User: The target is a putative Se/S carrier protein-like domain-containing protein from Helicobacter, possibly just one domain of it: MQKGYLLFFTTASAFEAEIVCKSLNLTFKLTPTPREFSSDCGIAIYFEVQNLQILQEALQEANIEFEMKIL

The starting binder is a nanobody: DVQLVESGGGLVQPGGSLRLSCAASGRTFSIDAMGWFRQAPGKEREFIGAIFVSDGSTYYALSEYGRFTISRDNSKNTLYLQMNSLRPEDTAVYYCAALVLEDYSRGKLRRYWGQGTLVTVSS

The two are predicted to dock like this:
């Protein structure tokens, strides 16, 4: 189980990423961006996933701009 | 496919209000979210906000500070944007968007756009 945060440059990207996370049936939670990370958007997504590559590929194919921080 | 048609745009004075509508037709049962964007001349398209179809929760870009309200009439598959206290800088073409997951197992997201409706805020 891999855990981390998705960080975004826009609120539109955060919204779209949430739809992707729901579709993949991931454990995830919208949260204020943690203080230890900088972000252009005040909303981040905490996630837990068995295969990180599936999440990365889905976000990239949807042309969603994001930054990922693995815990 | 999903078709989106915006309406309600027009000329309005500063301080006025407008309500935009976006009627969805076609495979509307497959829509996962709907939202509003706008594009002023010479600028990139800007996200205003969106609504999740499943639970009706809304999501707004913070720059609007509550002047704009998004709602949806489930029985008519129609998305609304209520705009209050309009300013000249709100002049733009307003676009409705629908988001569809075409492959849930892979998270494949598809975006549909309407043709837009022009809002002009000027005295």
């Amino acid at each position: 189980m891999q855990k981390g945060y998705l960080l975004f440059f826009t609120t539109a990207s955060a919204f779209e990423a949430e739809i992707v996370c729901k579709s993949l049936n991931l454990t995830f939670k919208l949260t204020p961006t943690p203080r230890e990370f900088s972000s252009d958007c005040g909303i981040a997504i905490y996630f837990e996933v068995q295969n990180l590559q599936i999440l990365q590929e889905a976000l990239q194919e949807a042309n969603i701009e994001f930054e990922m921080k693995i815990l | 496919d999903v078709q989106l048609v915006e309406s309600g745009g027009g000329l309005v004075q500063p301080g006025g209000s407008l309500r935009l509508s976006c009627a969805a037709s076609g495979r509307t049962f497959s829509i996962d979210a709907m939202g509003w964007f706008r594009q002023a001349p010479g600028k990139e398209r800007e996200f205003i906000g969106a609504i999740f179809v499943s639970d009706g929760s809304t999501y707004y870009a913070l720059s609007e500070y509550g002047r704009f309200t998004i709602s949806r009439d489930n029985s008519k598959n129609t998305l609304y944007l209520q705009m209050n206290s309009l300013r000249p800088e709100d002049t733009a073409v307003y676009y409705c968007a629908a988001l569809v997951l075409e492959d849930y197992s892979r998270g494949k997201l598809r975006r549909y756009w309407g043709q837009g409706t022009l809002v002009t805020v000027s005295s």

Where do they meet?

Model: Mostly on the target's helices. Target F15 is surrounded by binder A33 in CDR1, A50, F52 and Y59 in CDR2, and L99 in CDR3. CDR3 also reaches target E16, I19, S23 and A62, while framework F47 covers target T11 and A12. Numbering is sequential along each chain, with no antibody scheme. These structures and all binding effects are model predictions, so experiments might show something different.

User: What does D32R/R111I do in the first round?

Model: Binder D32, in CDR1, has no stable target contact, while R111, in CDR3, forms a salt bridge with target E16 and a hydrogen bond to the backbone of target A62. Predicted affinity is far lower, and the model cannot place the variant reliably. Losing the arginine's bonds is a plausible cause, though this pair cannot separate the two mutations. The start remains the parent sequence, the best so far on which each round builds.

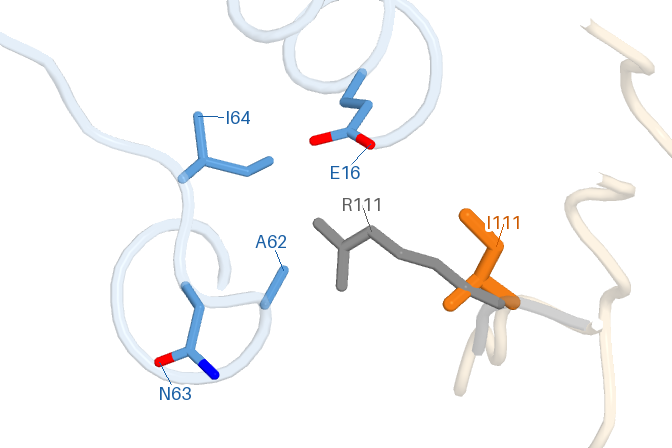
R111I is overlaid on the parent's pose, with the old side chain gray, the new one orange, and target E16, A62, N63 and I64 blue. Here and below, any dashes link polar atoms that lie close in one sampled model; the description keeps to bonds found in a majority of the models.

User: What about A33F?

Model: Binder A33 rests against target F15. The mutation is predicted to impair binding severely and is dropped. No dependable pose emerges. With several binder residues already gathered around target F15, there is probably no room for another ring here.

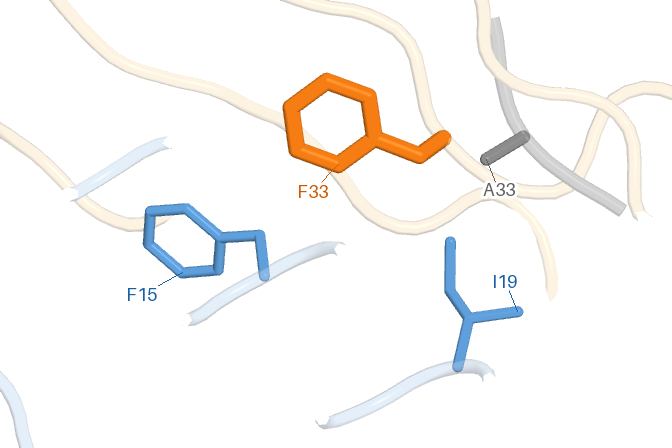
A33F is shown with target F15 and I19.

User: And F52Y?

Model: Binder F52 lies against target F15, E18 and I19. This variant ranks better and becomes the parent sequence. Y52 packs against target F15, I19 and K22 and hydrogen-bonds to E18. Tyrosine likely suits this spot because its ring still covers the hydrophobic patch while its hydroxyl reaches an acid at the edge.

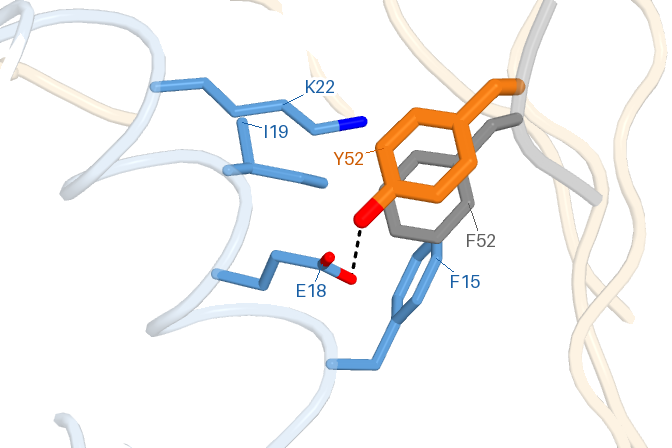
F52Y appears beside target F15, E18, I19 and K22.

User: How does Y59L/G107W fare?

Model: In the parent, binder Y59 contacts target T11 and F15, and G107 in CDR3 only grazes target V20, S23, L24 and A58. The pair is far inferior by the score and is not kept.

L59 meets target F15 and L30, while W107 lies against target S23, L24 and A58 and forms a backbone-to-backbone hydrogen bond with A62. Among other shifts, binder D55 gains a salt bridge to target K22, but binder L101 loses its packing against target S23, Y104 its hydrogen bond to that serine, and L109 its contact with target V20. The tryptophan may displace CDR3, or the Y59 ring may be missed. Either way, new contacts need not add up to a better design.

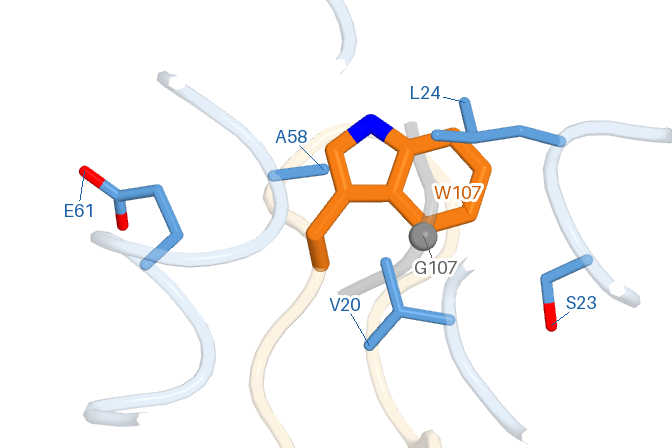
G107W is drawn with target V20, S23, L24, A58 and E61.

User: What happens with Y52I/R111I?

Model: Binder Y52 contacts target F15, I19 and K22 and bonds to E18, while binder R111 holds target E16 and A62. By the model, this variant is much less likely to bind, so the parent stays. Its placement is uncertain. Isoleucine can reproduce neither side chain's polar bonds, so both mutations could contribute.

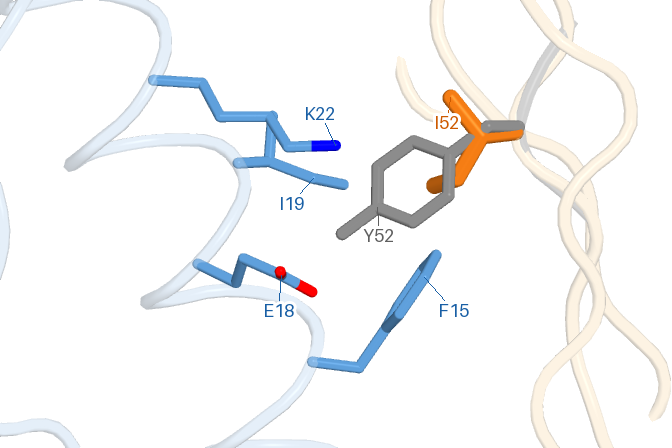
Y52I is overlaid on the parent's pose near target F15, E18, I19 and K22.

User: What does S105F do?

Model: Binder S105, in CDR3, brushes target S23 and L24. The variant ranks far worse and is set aside. F105 only skims target L24. Binder L62 gains contact with target I43, but binder Y59 leaves target T11, and Y104 loses its backbone hydrogen bond to target S23. The bulky ring may shift the binder without finding useful packing of its own.

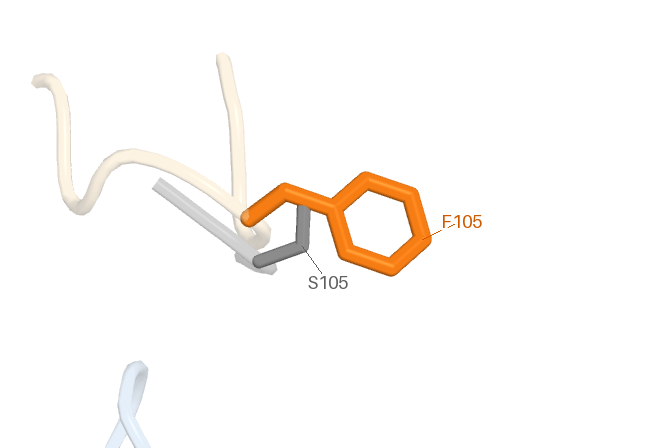
S105F is shown with no target residue close enough to draw.

User: And Y52V/R111N?

Model: Binder Y52 covers the patch around target F15 and bonds to E18, and binder R111 links target E16 and A62. Predicted affinity is much lower, leaving the parent in place. There is no trustworthy pose to inspect. Valine lacks the ring and hydroxyl, and asparagine, though polar, is short and uncharged, so either loss might matter.

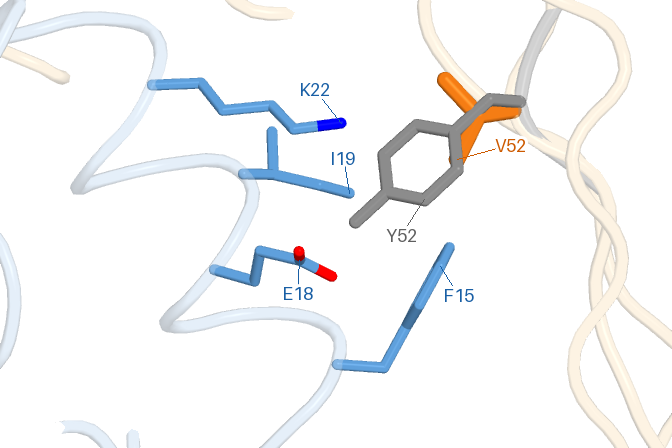
Y52V is placed on the parent's pose beside target F15, E18, I19 and K22.

User: How about A33G?

Model: The methyl group of binder A33 touches target F15. Removing it is predicted to impair binding, so alanine stays. G33 makes only glancing contact with target F15 and I19, although binder Y52 gains packing against target E18, and Y59 against target L30. Glycine may leave a gap or loosen CDR1. Together with the larger penalty for phenylalanine, this suggests a space that fits a small side chain.

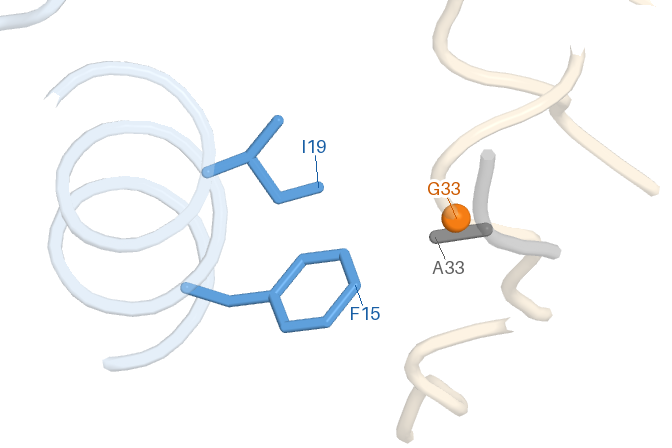
A33G appears with target F15 and I19.

User: What comes of L101I/R111T?

Model: Binder L101, in CDR3, sits against target I19 and S23, and binder R111 bonds to target E16 and A62. The pair ranks far worse and is discarded. The model finds no convincing arrangement. Replacing arginine with threonine is the more drastic chemical change and so the likelier cause, but this round does not isolate it.

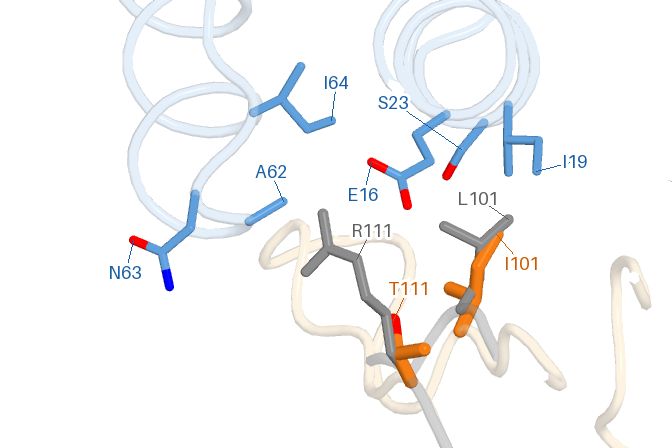
L101I/R111T is overlaid on the parent's pose with target E16, I19, S23, A62, N63 and I64.

User: What about R111I alone?

Model: Binder R111 pairs with target E16 and reaches the backbone of A62. With only this mutation, predicted affinity is far lower, and the parent is retained. Again no reliable pose forms. R111I is thus sufficient for a large drop, probably through the loss of both bonds, and the earlier pairs containing it say little about D32R or Y52I.

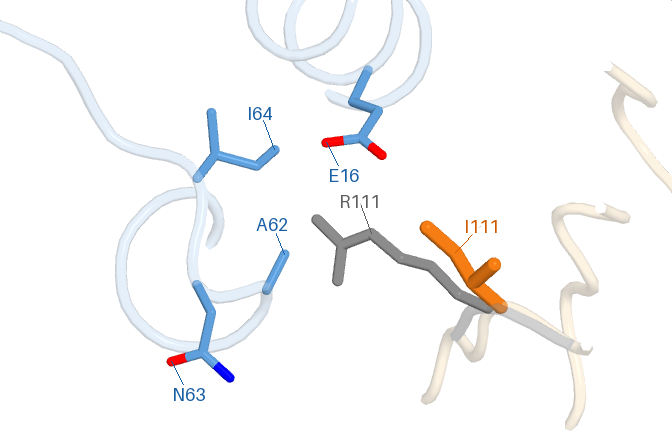
R111I is set on the parent's pose near target E16, A62, N63 and I64.

User: How does L101I/K108R do?

Model: Binder L101 contacts target I19 and S23, while K108, also in CDR3, scarcely reaches target E61. The pair is superior by the score and joins F52Y in the parent sequence.

I101 keeps the same partners, and R108 packs against target E61 and forms a salt bridge with it. Binder A33, Y52 and L109 gain packing against target I19, E18 and A62, respectively. Binder Y104 loses its hydrogen bond to target S23, so that bond appears dispensable. The new salt bridge is an appealing explanation, given arginine's reach and broad charged tip, but neither mutation is tested alone.

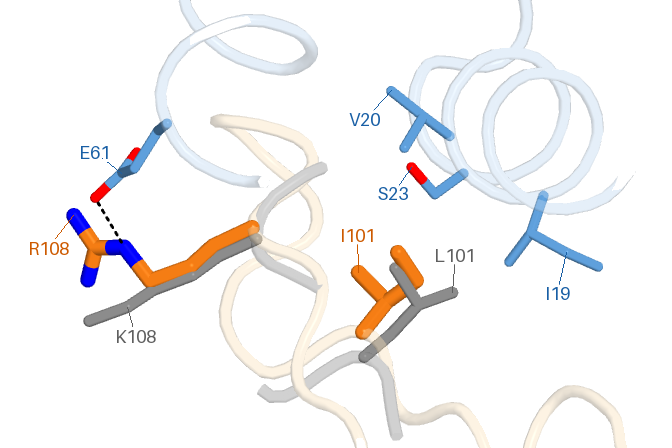
L101I/K108R is shown with target I19, V20, S23 and E61.

User: And R111L on that parent?

Model: Binder R111 still bonds to target E16 and A62. Leucine makes the nanobody far less likely to bind, by the model, and is rejected. No clear pose results. Like isoleucine, it presumably offers these polar partners nothing, and having R108 does not compensate.

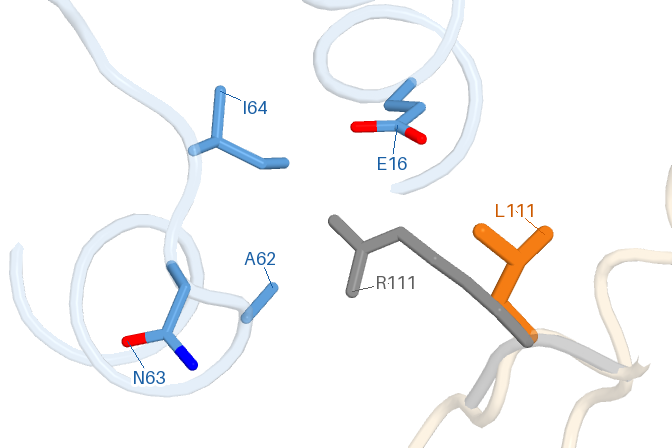
R111L is overlaid on the parent's pose beside target E16, A62, N63 and I64.

User: What does Y52L/R111I give?

Model: Binder Y52 now packs against target F15, E18, I19 and K22 and bonds to E18, while binder R111 engages target E16 and A62. The variant is far inferior by the score and is dropped. Its position on the target is unresolved. R111I could account for that alone, so the effect of L52 remains unknown.

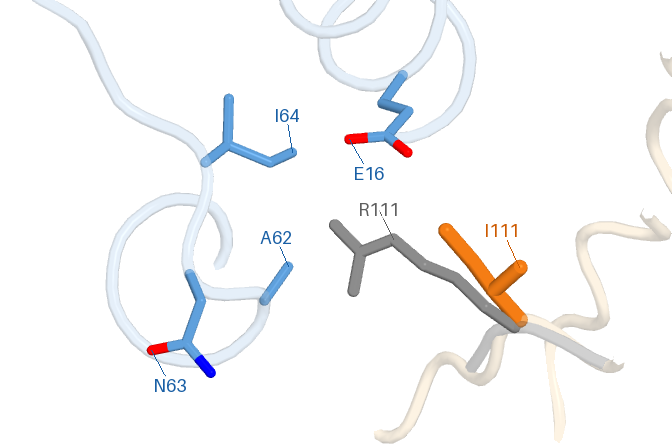
R111I from this pair is laid onto the parent's pose with target E16, A62, N63 and I64.

User: How about L109V?

Model: Binder L109, in CDR3, nestles against target E16, V20 and A62. Predicted affinity is much lower with valine, so leucine stays. The model cannot settle on a pose. Valine is also hydrophobic, but it is shorter and branches nearer the backbone, so it may fail to span the two helices that leucine touches.

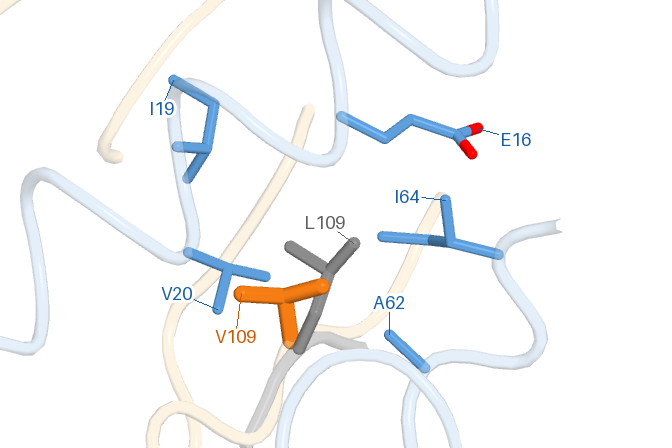
L109V is drawn among target E16, I19, V20, A62 and I64.

User: And I101L/R111P?

Model: Binder I101 touches target I19 and S23, and binder R111 bonds to target E16 and A62. The pair is predicted to impair binding greatly and is not carried forward. It yields no dependable complex. Leucine at 101 was compatible with earlier parents, so suspicion falls on proline, which removes the charge and may distort the backbone.

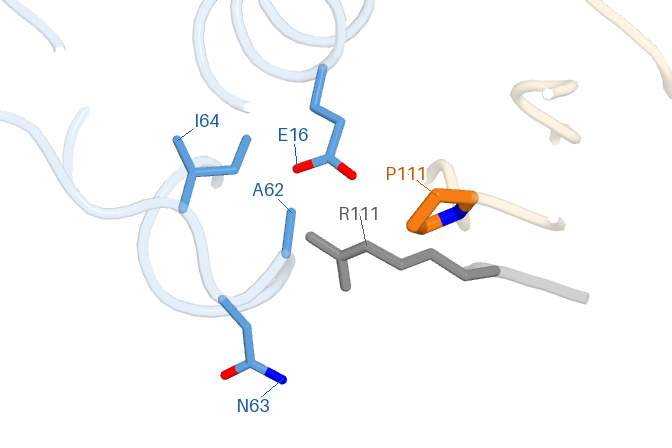
R111P appears with target E16, A62, N63 and I64.

User: What does R111T do by itself?

Model: It replaces the same binder link to target E16 and A62. The variant ranks far worse, and the parent stands. No pose is well supported. Threonine's hydroxyl apparently cannot replace arginine's length and charge, which supports R111T as the main liability in L101I/R111T.

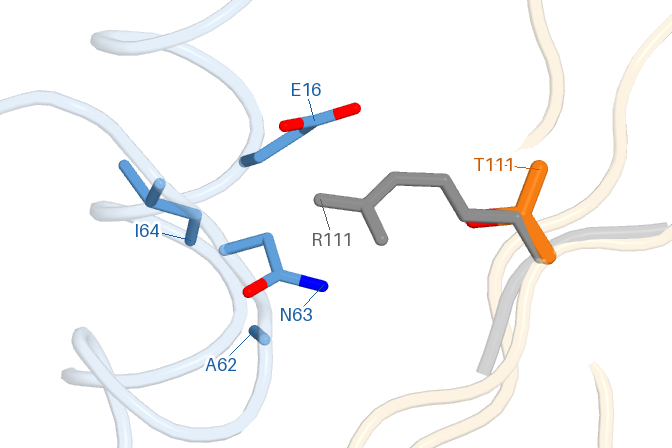
R111T is overlaid on the parent's pose near target E16, A62, N63 and I64.

User: What happens with R106I?

Model: Binder R106, in CDR3, lightly touches target L24, I54 and A58. Predicted affinity is essentially unchanged, and the parent keeps arginine. I106 makes similarly faint contact with target L24, A58 and E61. This position seems peripheral, which would explain why the swap that costs so much at 111 matters little here.

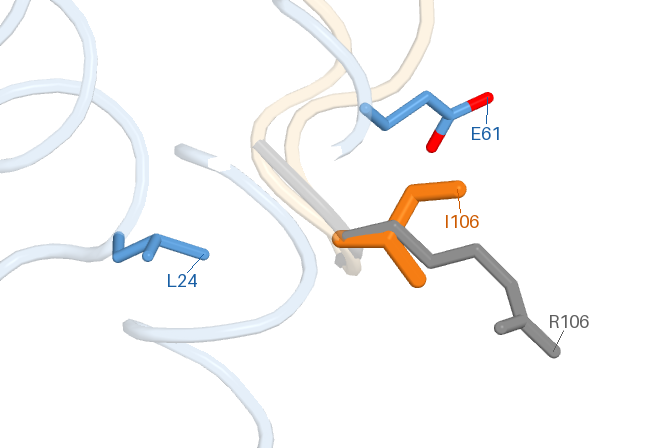
R106I is shown with target L24 and E61.

User: And L99Y?

Model: In the current parent, binder L99 rests against target F15. The mutation is predicted to improve binding greatly and enters the parent sequence. Y99 packs against target F15, E16 and I19 and hydrogen-bonds to E16, while binder A33 loses its contact with target I19. The larger ring probably fills the space more fully while its hydroxyl reaches a neighboring acid, much as at position 52.

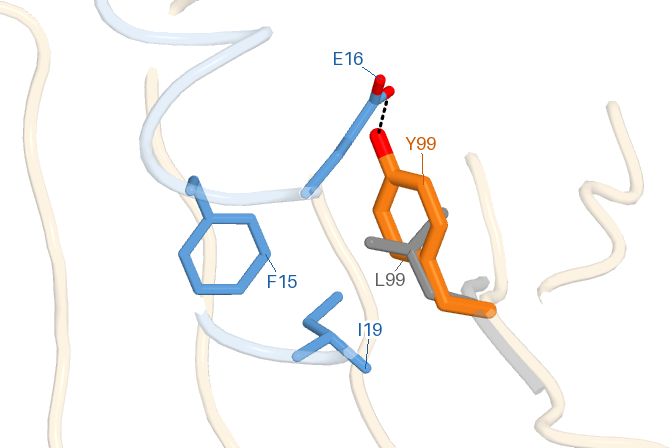
L99Y appears beside target F15, E16 and I19.

User: Which design is best overall?

Model: The one carrying F52Y/L99Y/L101I/K108R, which ranks far better than the start and has a confidently predicted interface.

Its sequence is: DVQLVESGGGLVQPGGSLRLSCAASGRTFSIDAMGWFRQAPGKEREFIGAIYVSDGSTYYALSEYGRFTISRDNSKNTLYLQMNSLRPEDTAVYYCAAYVIEDYSRGRLRRYWGQGTLVTVSS

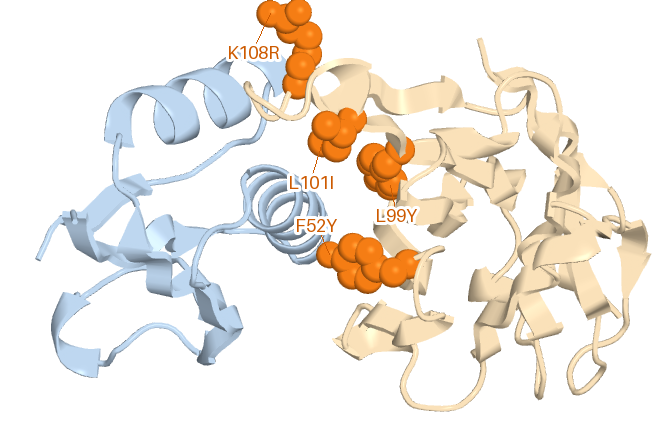
The whole complex shows the target in pale blue and the binder in pale orange, with side chains that differ from the start as orange spheres.

User: What does this target want from a binder?

Model: The predictions favor close packing around target F15 and I19, combined with polar partners for the target's glutamates. Binder tyrosines at 52 and 99 supply both, bonding to target E18 and E16, respectively. Binder A33, F47, A50 and Y59 complete the enclosure of target F15, and framework F37 rests on target A12.

In CDR3, the model favors arginine at 111 to link target E16 with the backbone of A62, and leucine at 109 to reach target E16, V20 and A62. Binder I101, against target I19 and S23, and R108, paired with target E61, are supported as a pair. Position 106 accepts either arginine or isoleucine.

The predictions argue most consistently against replacing binder R111. They also disfavor valine at 109, glycine or phenylalanine at 33, phenylalanine at 105, and the Y59L/G107W combination. Added bulk appears most useful where a ring can cover the hydrophobic patch and also hydrogen-bond to an acid beside it.